The target is a PAS domain-containing protein from Priestia.

Target sequence: MKDYMLEFFPYSYFKINSKGSILVNSKRAHALFNIPLDLLTIIHIDDQPRALELLTSFAHNEPLTTSLRLRMVNGSFIDFTCTINWEQSIGHLVCIEKTPLVS

Starting nanobody, numbered sequentially along the chain: QVKLEESGGGLVQAGGSLRLSCAASGSLTYFPQFGWFRQAPGKEREFVADIVRGMMPVYYADSVKGRFTIYRDNYKNTVYLQMNSLKPEDTAVYYCNAIQHHWAALYWGQGTQVTVSS

Predicted starting complex, target first:
Amino acid sequence: MKDYMLEFFPYSYFKINSKGSILVNSKRAHALFNIPLDLLTIIHIDDQPRALELLTSFAHNEPLTTSLRLRMVNGSFIDFTCTINWEQSIGHLVCIEKTPLVS
Amino acid sequence: QVKLEESGGGLVQAGGSLRLSCAASGSLTYFPQFGWFRQAPGKEREFVADIVRGMMPVYYADSVKGRFTIYRDNYKNTVYLQMNSLKPEDTAVYYCNAIQHHWAALYWGQGTQVTVSS
Repeated sequence: MKDYMLEFFPYSYFKINSKGSILVNSKRAHALFNIPLDLLTIIHIDDQPRALELLTSFAHNEPLTTSLRLRMVNGSFIDFTCTINWEQSIGHLVCIEKTPLVS
Repeated sequence: QVKLEESGGGLVQAGGSLRLSCAASGSLTYFPQFGWFRQAPGKEREFVADIVRGMMPVYYADSVKGRFTIYRDNYKNTVYLQMNSLKPEDTAVYYCNAIQHHWAALYWGQGTQVTVSS
């Protein structure tokens, strides 16, 4: 069931630990990014502080949403709205393009 | 398991207002992310606005900022899109969706038509 959902989920999903290590990703994420071990490596240098706030939010019981520029497989940066929900120390991150990618 | 039903669409003159509703039923856990999207004829479905329960900011597409407001009513389990200062280019089928992050699950409504005449 979970693997089926990850294959057909239309957005970039990452399951991460509190250090930003990527444990699981959706097929969409794999199509858009060279999936690194560490999520921070695909985040624009100027957005690193906001990304660290997202990672350090795991102590909260509520989600955190922020805008991050993510580096695509072609090297370009695209703006995403990224929302994380924590389940204890496991983060469920969904990143949605601010401008839809053309098919 | 989760069902979304949009309503409130219709025909309106440019400059007018409409309020769309998205009634959610079924098992929604923790902090689902609700969104409004729209699709004009011959175009791709585009993001309009979203809202996450809690202290999170509300995000809007640039084309609707200042004119559209998304909000929710926890008692009715309903998400709303207040659309003011409508323009002909706002004409589209409007869809709501819900994301349950813990399950990587996405649910869509069937859409409601909004038509803005000049």

All structures and outcomes here are model predictions, with no experimental testing behind them.

## Position 104

Problem: What happens when the binder's CDR3 receives Ala104→Ser?

Solution: The mutant ranks far lower than its parent, the starting design, which is kept. Ala104 rests against the target's Phe9 and Tyr13, whereas the serine mutant has no reliable predicted pose. A hydroxyl is probably costly to bury against these aromatic rings.

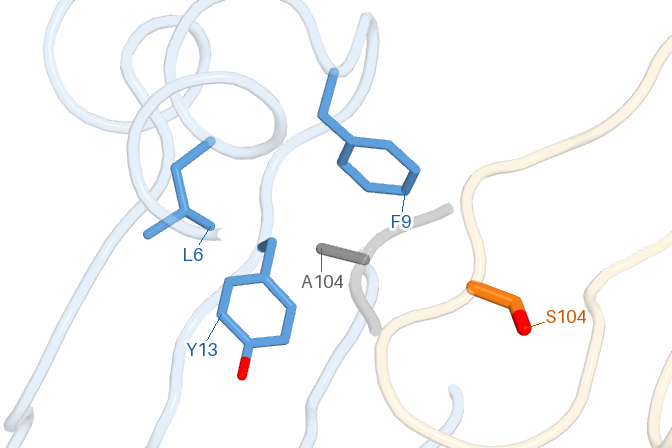
Ala104→Ser is laid onto the parent's pose near Leu6, Phe9 and Tyr13, with the old side chain gray, the new one orange and target residues blue. Each close-up shows one of several predicted models, with close polar atoms joined by dashes; the text counts only contacts that most of the models share.

## Position 99

Problem: How does Ile99→Val, also in CDR3, affect the binder?

Solution: It is expected to be a much weaker binder, so the parent stays. Ile99 lies against the target's Tyr11 and Val94, and with valine the model cannot settle on a binding mode. Valine is also branched and nonpolar but is a carbon shorter, which suggests that reach matters here.

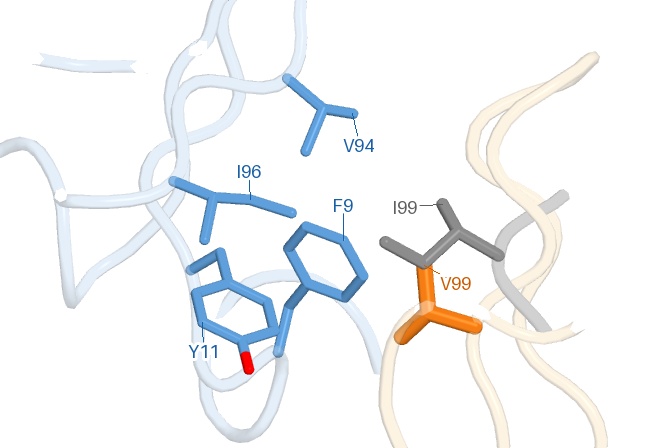
Ile99→Val is shown with the target's Phe9, Tyr11, Val94 and Ile96.

## Positions 102 and 104

Problem: What comes of changing CDR3 with His102→Ser/Ala104→Arg?

Solution: Predicted binding is far weaker, and neither mutation is kept. The parent's His102 touches the target's Asn85, Glu87 and His92, while Ala104 meets Phe9 and Tyr13. The mutant cannot be placed with confidence. Serine may be too small to replace the ring, and a long, charged arginine may suit the aromatic patch poorly, but their effects cannot be separated.

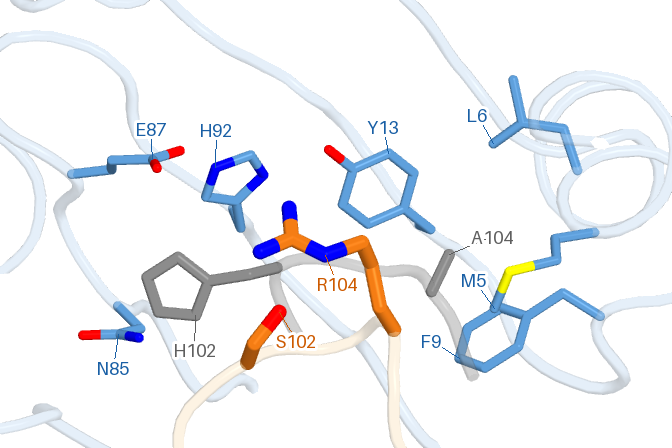
His102→Ser/Ala104→Arg is shown with target residues including Phe9, Tyr13, Asn85, Glu87 and His92.

## Positions 54 and 101

Problem: How does the binder fare with Gly54→Ala/His101→Ser?

Solution: By the model it is much less likely to bind, and the parent is retained. Gly54 in CDR2 has no lasting contact with the target. His101 in CDR3 lies against the target's Thr83, Asn85, His92 and Val94 and hydrogen-bonds to Asn85. No dependable pose emerges for the mutant. Losing the histidine ring is the likelier cause, though replacing glycine could also strain CDR2.

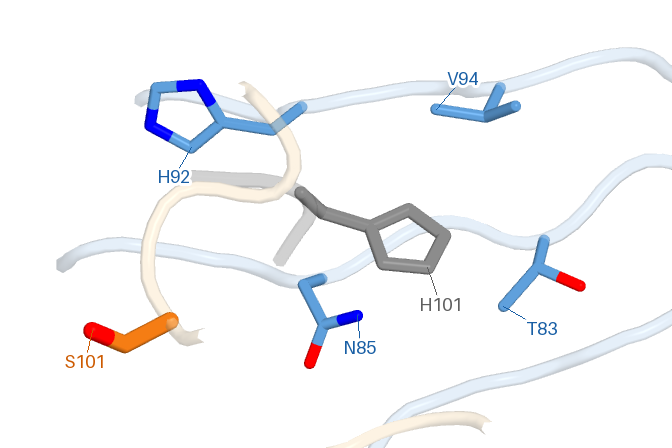
His101→Ser is laid onto the parent's pose beside the target's Thr83, Asn85, His92 and Val94.

## Position 56

Problem: What does Met56→Gly do in the binder's CDR2?

Solution: The mutant ranks lower and is set aside. Met56 stretches along the target's Pro63, Leu64 and Thr65, and without it the predicted placement becomes uncertain. Glycine leaves no side chain to cover this stretch and may also loosen the loop.

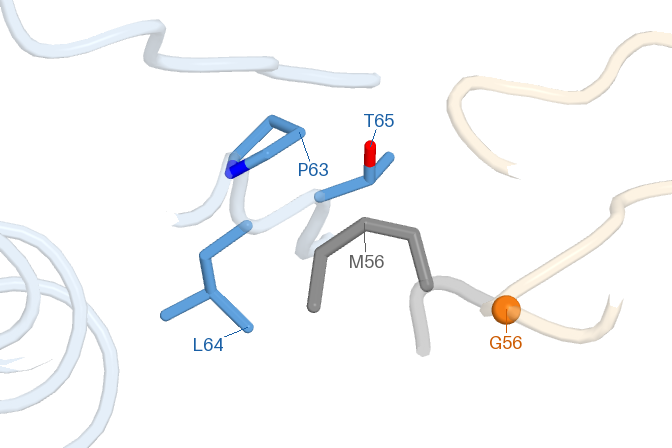
Met56→Gly is shown with the target's Pro63, Leu64 and Thr65.

## Positions 56 and 101

Problem: What is the effect of Met56→Ser/His101→Tyr on the binder?

Solution: A much weaker binder is expected, so the parent is unchanged. The mutations affect both the contact with the target's Pro63 to Thr65 and the site around its Thr83, Asn85, His92 and Val94, and the model finds no convincing pose. Serine lacks methionine's nonpolar length, while tyrosine is larger than histidine and hydrogen-bonds with a different geometry. Either could be responsible.

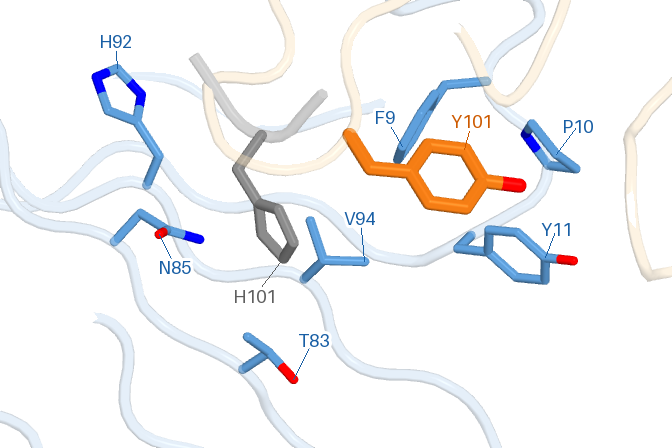
His101→Tyr is shown with target residues including Tyr11, Thr83, Asn85, His92 and Val94.

## Position 99 with proline

Problem: How does the binder respond to Ile99→Pro?

Solution: Predicted binding weakens sharply, and isoleucine stays. Its packing against the target's Tyr11 and Val94 gives way to an uncertain pose. Like valine, proline has less reach than isoleucine. It also restricts the backbone and removes an amide hydrogen, which may distort CDR3.

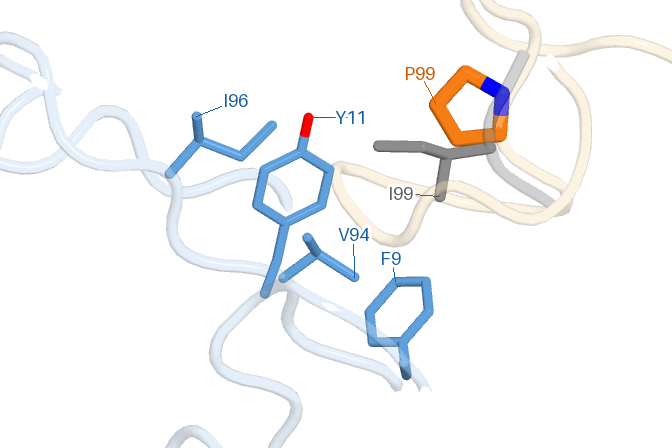
Ile99→Pro is laid onto the parent's pose near the target's Phe9, Tyr11, Val94 and Ile96.

## Position 31

Problem: What follows from Phe31→Ala in the binder's CDR1?

Solution: The mutant ranks far below the parent and is dropped. Phe31 sits against the target's Pro63, while the alanine version has no trustworthy pose. Aromatic rings often pack well against proline, and a methyl group probably cannot supply that surface.

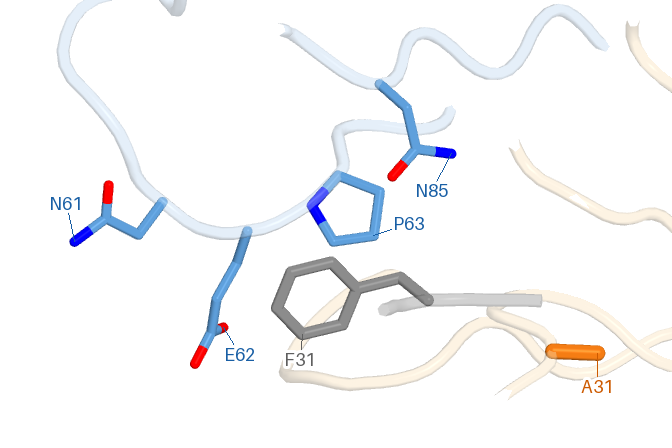
Phe31→Ala is laid onto the parent's pose near the target's Asn61, Glu62, Pro63 and Asn85.

## Positions 54 and 59

Problem: What does Gly54→Met/Tyr59→His change in the binder's CDR2?

Solution: The ranking is about the same, and the parent is kept. Position 54 makes no persistent target contact as either glycine or methionine. Tyr59 touches the target's Thr65 and Thr81, whereas His59 keeps only Thr81. The binder's Arg53 now meets the target's Pro63, which may offset that loss.

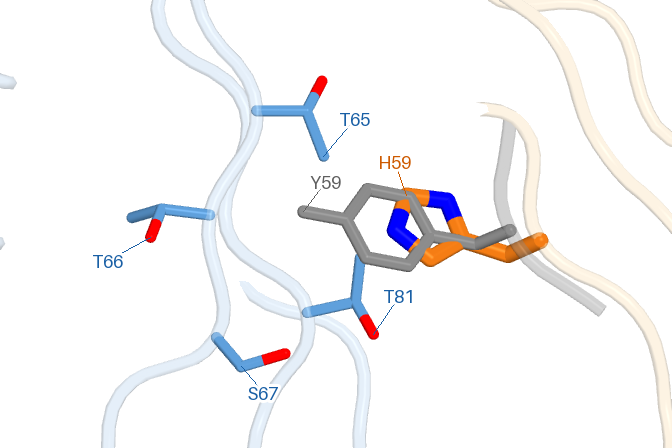
Tyr59→His is shown with the target's Thr65, Thr66, Ser67 and Thr81.

## Position 31 with methionine

Problem: How does the binder's Phe31→Met mutant compare with the parent?

Solution: It is less likely to bind, by the model, so phenylalanine remains. The ring's contact with the target's Pro63 is replaced by an unresolved pose. The setback is smaller than with alanine, suggesting that nonpolar bulk helps but a flexible chain does not fully substitute for a flat ring.

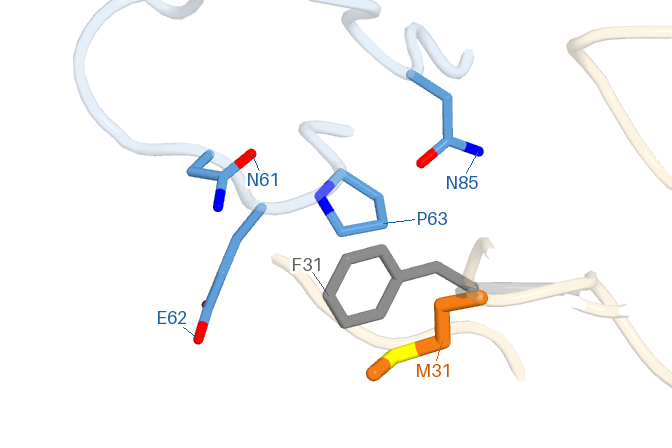
Phe31→Met is shown with the target's Asn61, Glu62, Pro63 and Asn85.

## Position 104 with valine

Problem: What happens to the binder with Ala104→Val?

Solution: Predicted binding is far stronger, and this mutant becomes the parent. Val104 keeps alanine's contacts with the target's Phe9 and Tyr13 and also reaches Met1. Elsewhere, the binder's Gln33 gains packing against the target's Thr83, and framework Phe37 meets Tyr11 and Ile96, while Ile99 leaves Tyr11. Valine seems to fill the nonpolar patch better and shift the fit around it. A preference for compact hydrophobic groups would also fit the serine and arginine mutants.

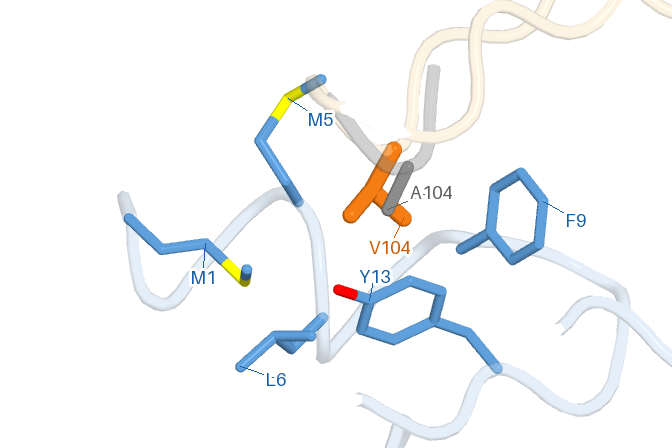
Ala104→Val is shown with the target's Met1, Met5, Leu6, Phe9 and Tyr13.

## Position 30

Problem: With Val104 in place, what does Tyr30→Phe do in the binder's CDR1?

Solution: It ranks much lower than the new parent and is not adopted. Tyr30 only grazes the target's Asn85, and Phe30 makes no consistent contact. Yet the binder's Gln33 loses its hydrogen bond to the target's Thr83, and His101 loses both a hydrogen bond to the Thr83 backbone and its packing against His92. Tyr30's own contact does not explain so large an effect, though its hydroxyl may help position the binder's loops.

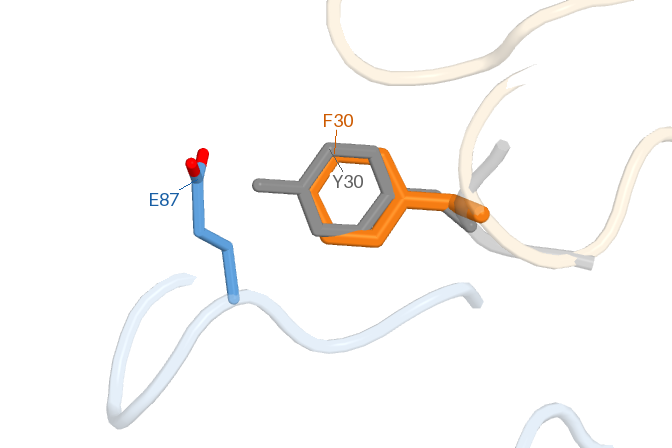
Tyr30→Phe is shown with the target's Glu87.

## Position 59

Problem: How does Tyr59→Glu affect the binder's CDR2?

Solution: The mutant is expected to be a stronger binder and takes over as parent, carrying Val104 and Glu59. In the preceding parent, Tyr59 lies along the target's Thr65, Thr66 and Ser67. Glu59 keeps these contacts, adds Thr81, hydrogen-bonds to the Ser67 backbone and forms a salt bridge with Lys98. The backbone of the binder's Tyr60 also gains a hydrogen bond to Lys98. A carboxylate appears to suit this polar surface and its nearby positive charge better than a ring does.

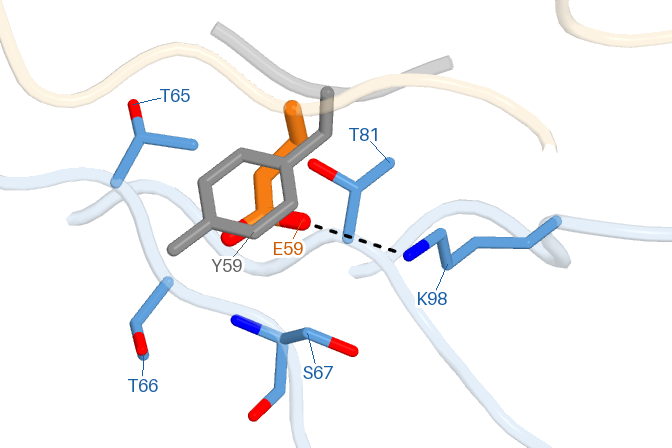
Tyr59→Glu is shown with the target's Thr65, Thr66, Ser67, Thr81 and Lys98.

## Position 101

Problem: What is the result of His101→Leu in the binder's CDR3?

Solution: The model makes it much less likely to bind, so histidine is retained. His101 combines packing on the target's Thr83, Asn85, His92 and Val94 with a hydrogen bond to Asn85, while leucine yields no well-defined pose. Leucine is similar in size, but its side chain cannot hydrogen-bond. This lone mutation, consistent with the earlier pairs containing serine or tyrosine, suggests a need for a compact polar ring.

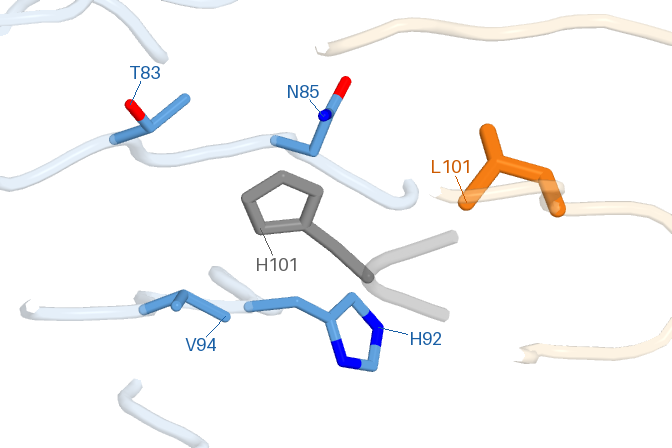
His101→Leu is laid onto the parent's pose beside the target's Thr83, Asn85, His92 and Val94.

## Positions 50 and 57

Problem: How does Asp50→Asn/Pro57→Ala play out in the binder's CDR2?

Solution: This mutant ranks higher, and both mutations join Val104 and Glu59 in the parent. Asp50 touches and hydrogen-bonds to the target's Thr81, whereas Asn50 hydrogen-bonds to Thr65, Thr81 and Thr83. Pro57 rests on the target's Leu64; Ala57 merely brushes Thr65, and the binder's Val52 picks up the Leu64 contact. A neutral amide that both donates and accepts hydrogen bonds may suit the threonines, and alanine may let the loop adjust. Neither mutation is tested alone, so the credit belongs to the pair.

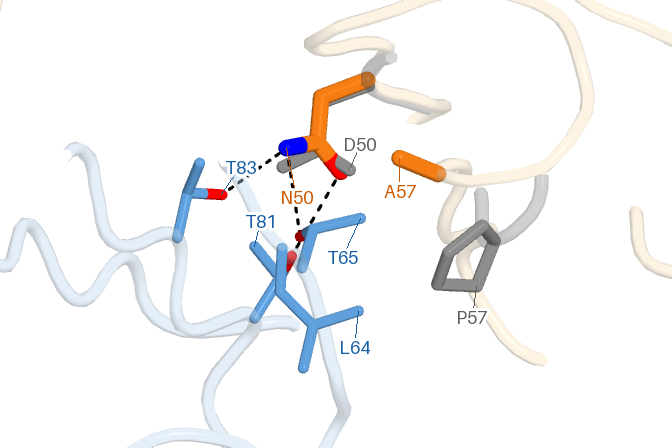
Asp50→Asn/Pro57→Ala is shown with the target's Leu64, Thr65, Thr81 and Thr83.

## Position 33

Problem: What does Gln33→Tyr do in the binder's CDR1?

Solution: Predicted binding is much weaker, and the parent stands. Gln33 both packs against and hydrogen-bonds to the target's Thr83, but the tyrosine mutant cannot be positioned reliably. The rigid ring probably crowds this site and cannot put its hydroxyl where glutamine's amide sits.

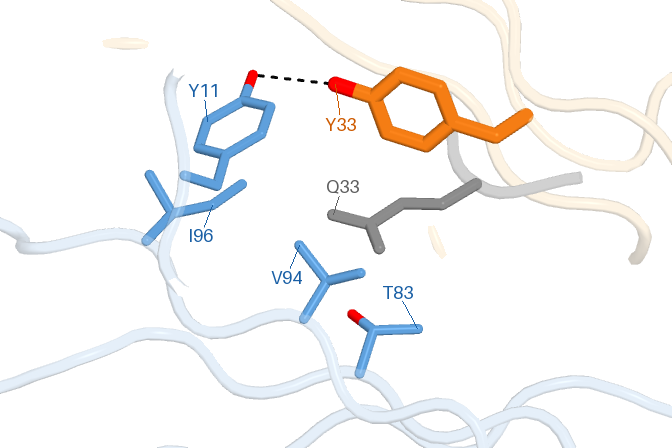
Gln33→Tyr is shown with the target's Tyr11, Thr83, Val94 and Ile96.

## Position 59 with histidine

Problem: How does the binder fare with Glu59→His?

Solution: It ranks far lower, so glutamate stays. Glu59 runs along the target's Thr65 to Ser67 and Thr81, bonding to the Ser67 backbone and pairing with Lys98; the histidine mutant has no clear pose. The lost negative charge is a plausible cause. His59 made little difference earlier, but there it replaced tyrosine, came with Gly54→Met and had no salt bridge to lose.

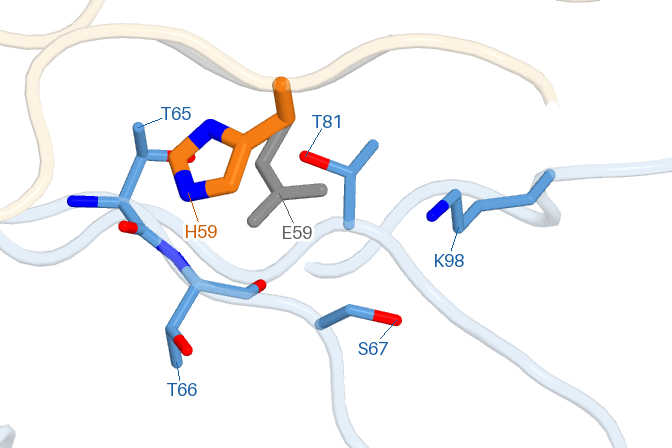
Glu59→His is laid onto the parent's pose near the target's Thr65, Thr66, Ser67, Thr81 and Lys98.

## What the predictions favor

The best design carries Asp50→Asn/Pro57→Ala/Tyr59→Glu/Ala104→Val. It ranks far higher than the starting nanobody, and its interface is modelled with confidence.

Final sequence: QVKLEESGGGLVQAGGSLRLSCAASGSLTYFPQFGWFRQAPGKEREFVANIVRGMMAVEYADSVKGRFTIYRDNYKNTVYLQMNSLKPEDTAVYYCNAIQHHWVALYWGQGTQVTVSS

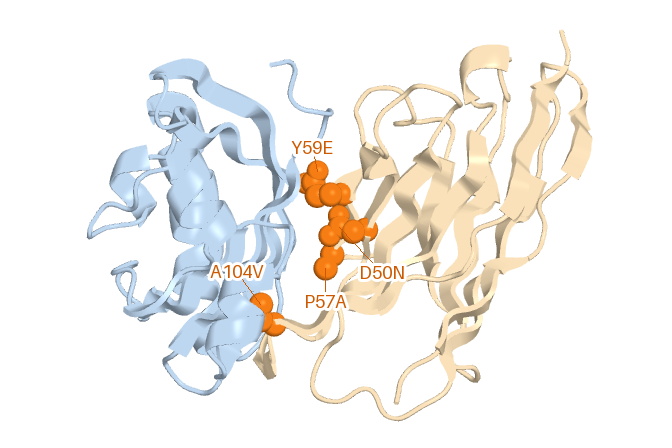
The final complex shows the target in pale blue and the binder in pale orange, with side chains that differ from the start as orange spheres.

The predictions favor well-fitted nonpolar side chains on the target's hydrophobic patches. The binder's Val104 covers the target's Met1, Phe9 and Tyr13, and Ile99 reaches Phe9 and Val94, supported by Leu106 and framework Phe37. Around the target's Pro63, an aromatic ring at binder position 31 is preferred. Met56 is also worth keeping over glycine, although it is not among the final model's main contacts.

On the target's polar strands, the model favors matching polar groups from the binder: Gln33 at Thr83, Asn50 (introduced with Ala57) among the threonines, and an acidic Glu59 by Ser67 and Lys98. His101 and His102 cover the area around the target's Asn85 and His92, with clearer evidence for His101, whose hydrogen bond in the final model goes to the His92 backbone.

The predictions disfavor polar residues at binder position 104, shorter side chains at 99, loss of the ring at 31, tyrosine at 33, and replacement of His101 or Glu59. They also argue against removing Tyr30's hydroxyl, even though that residue hardly touches the target.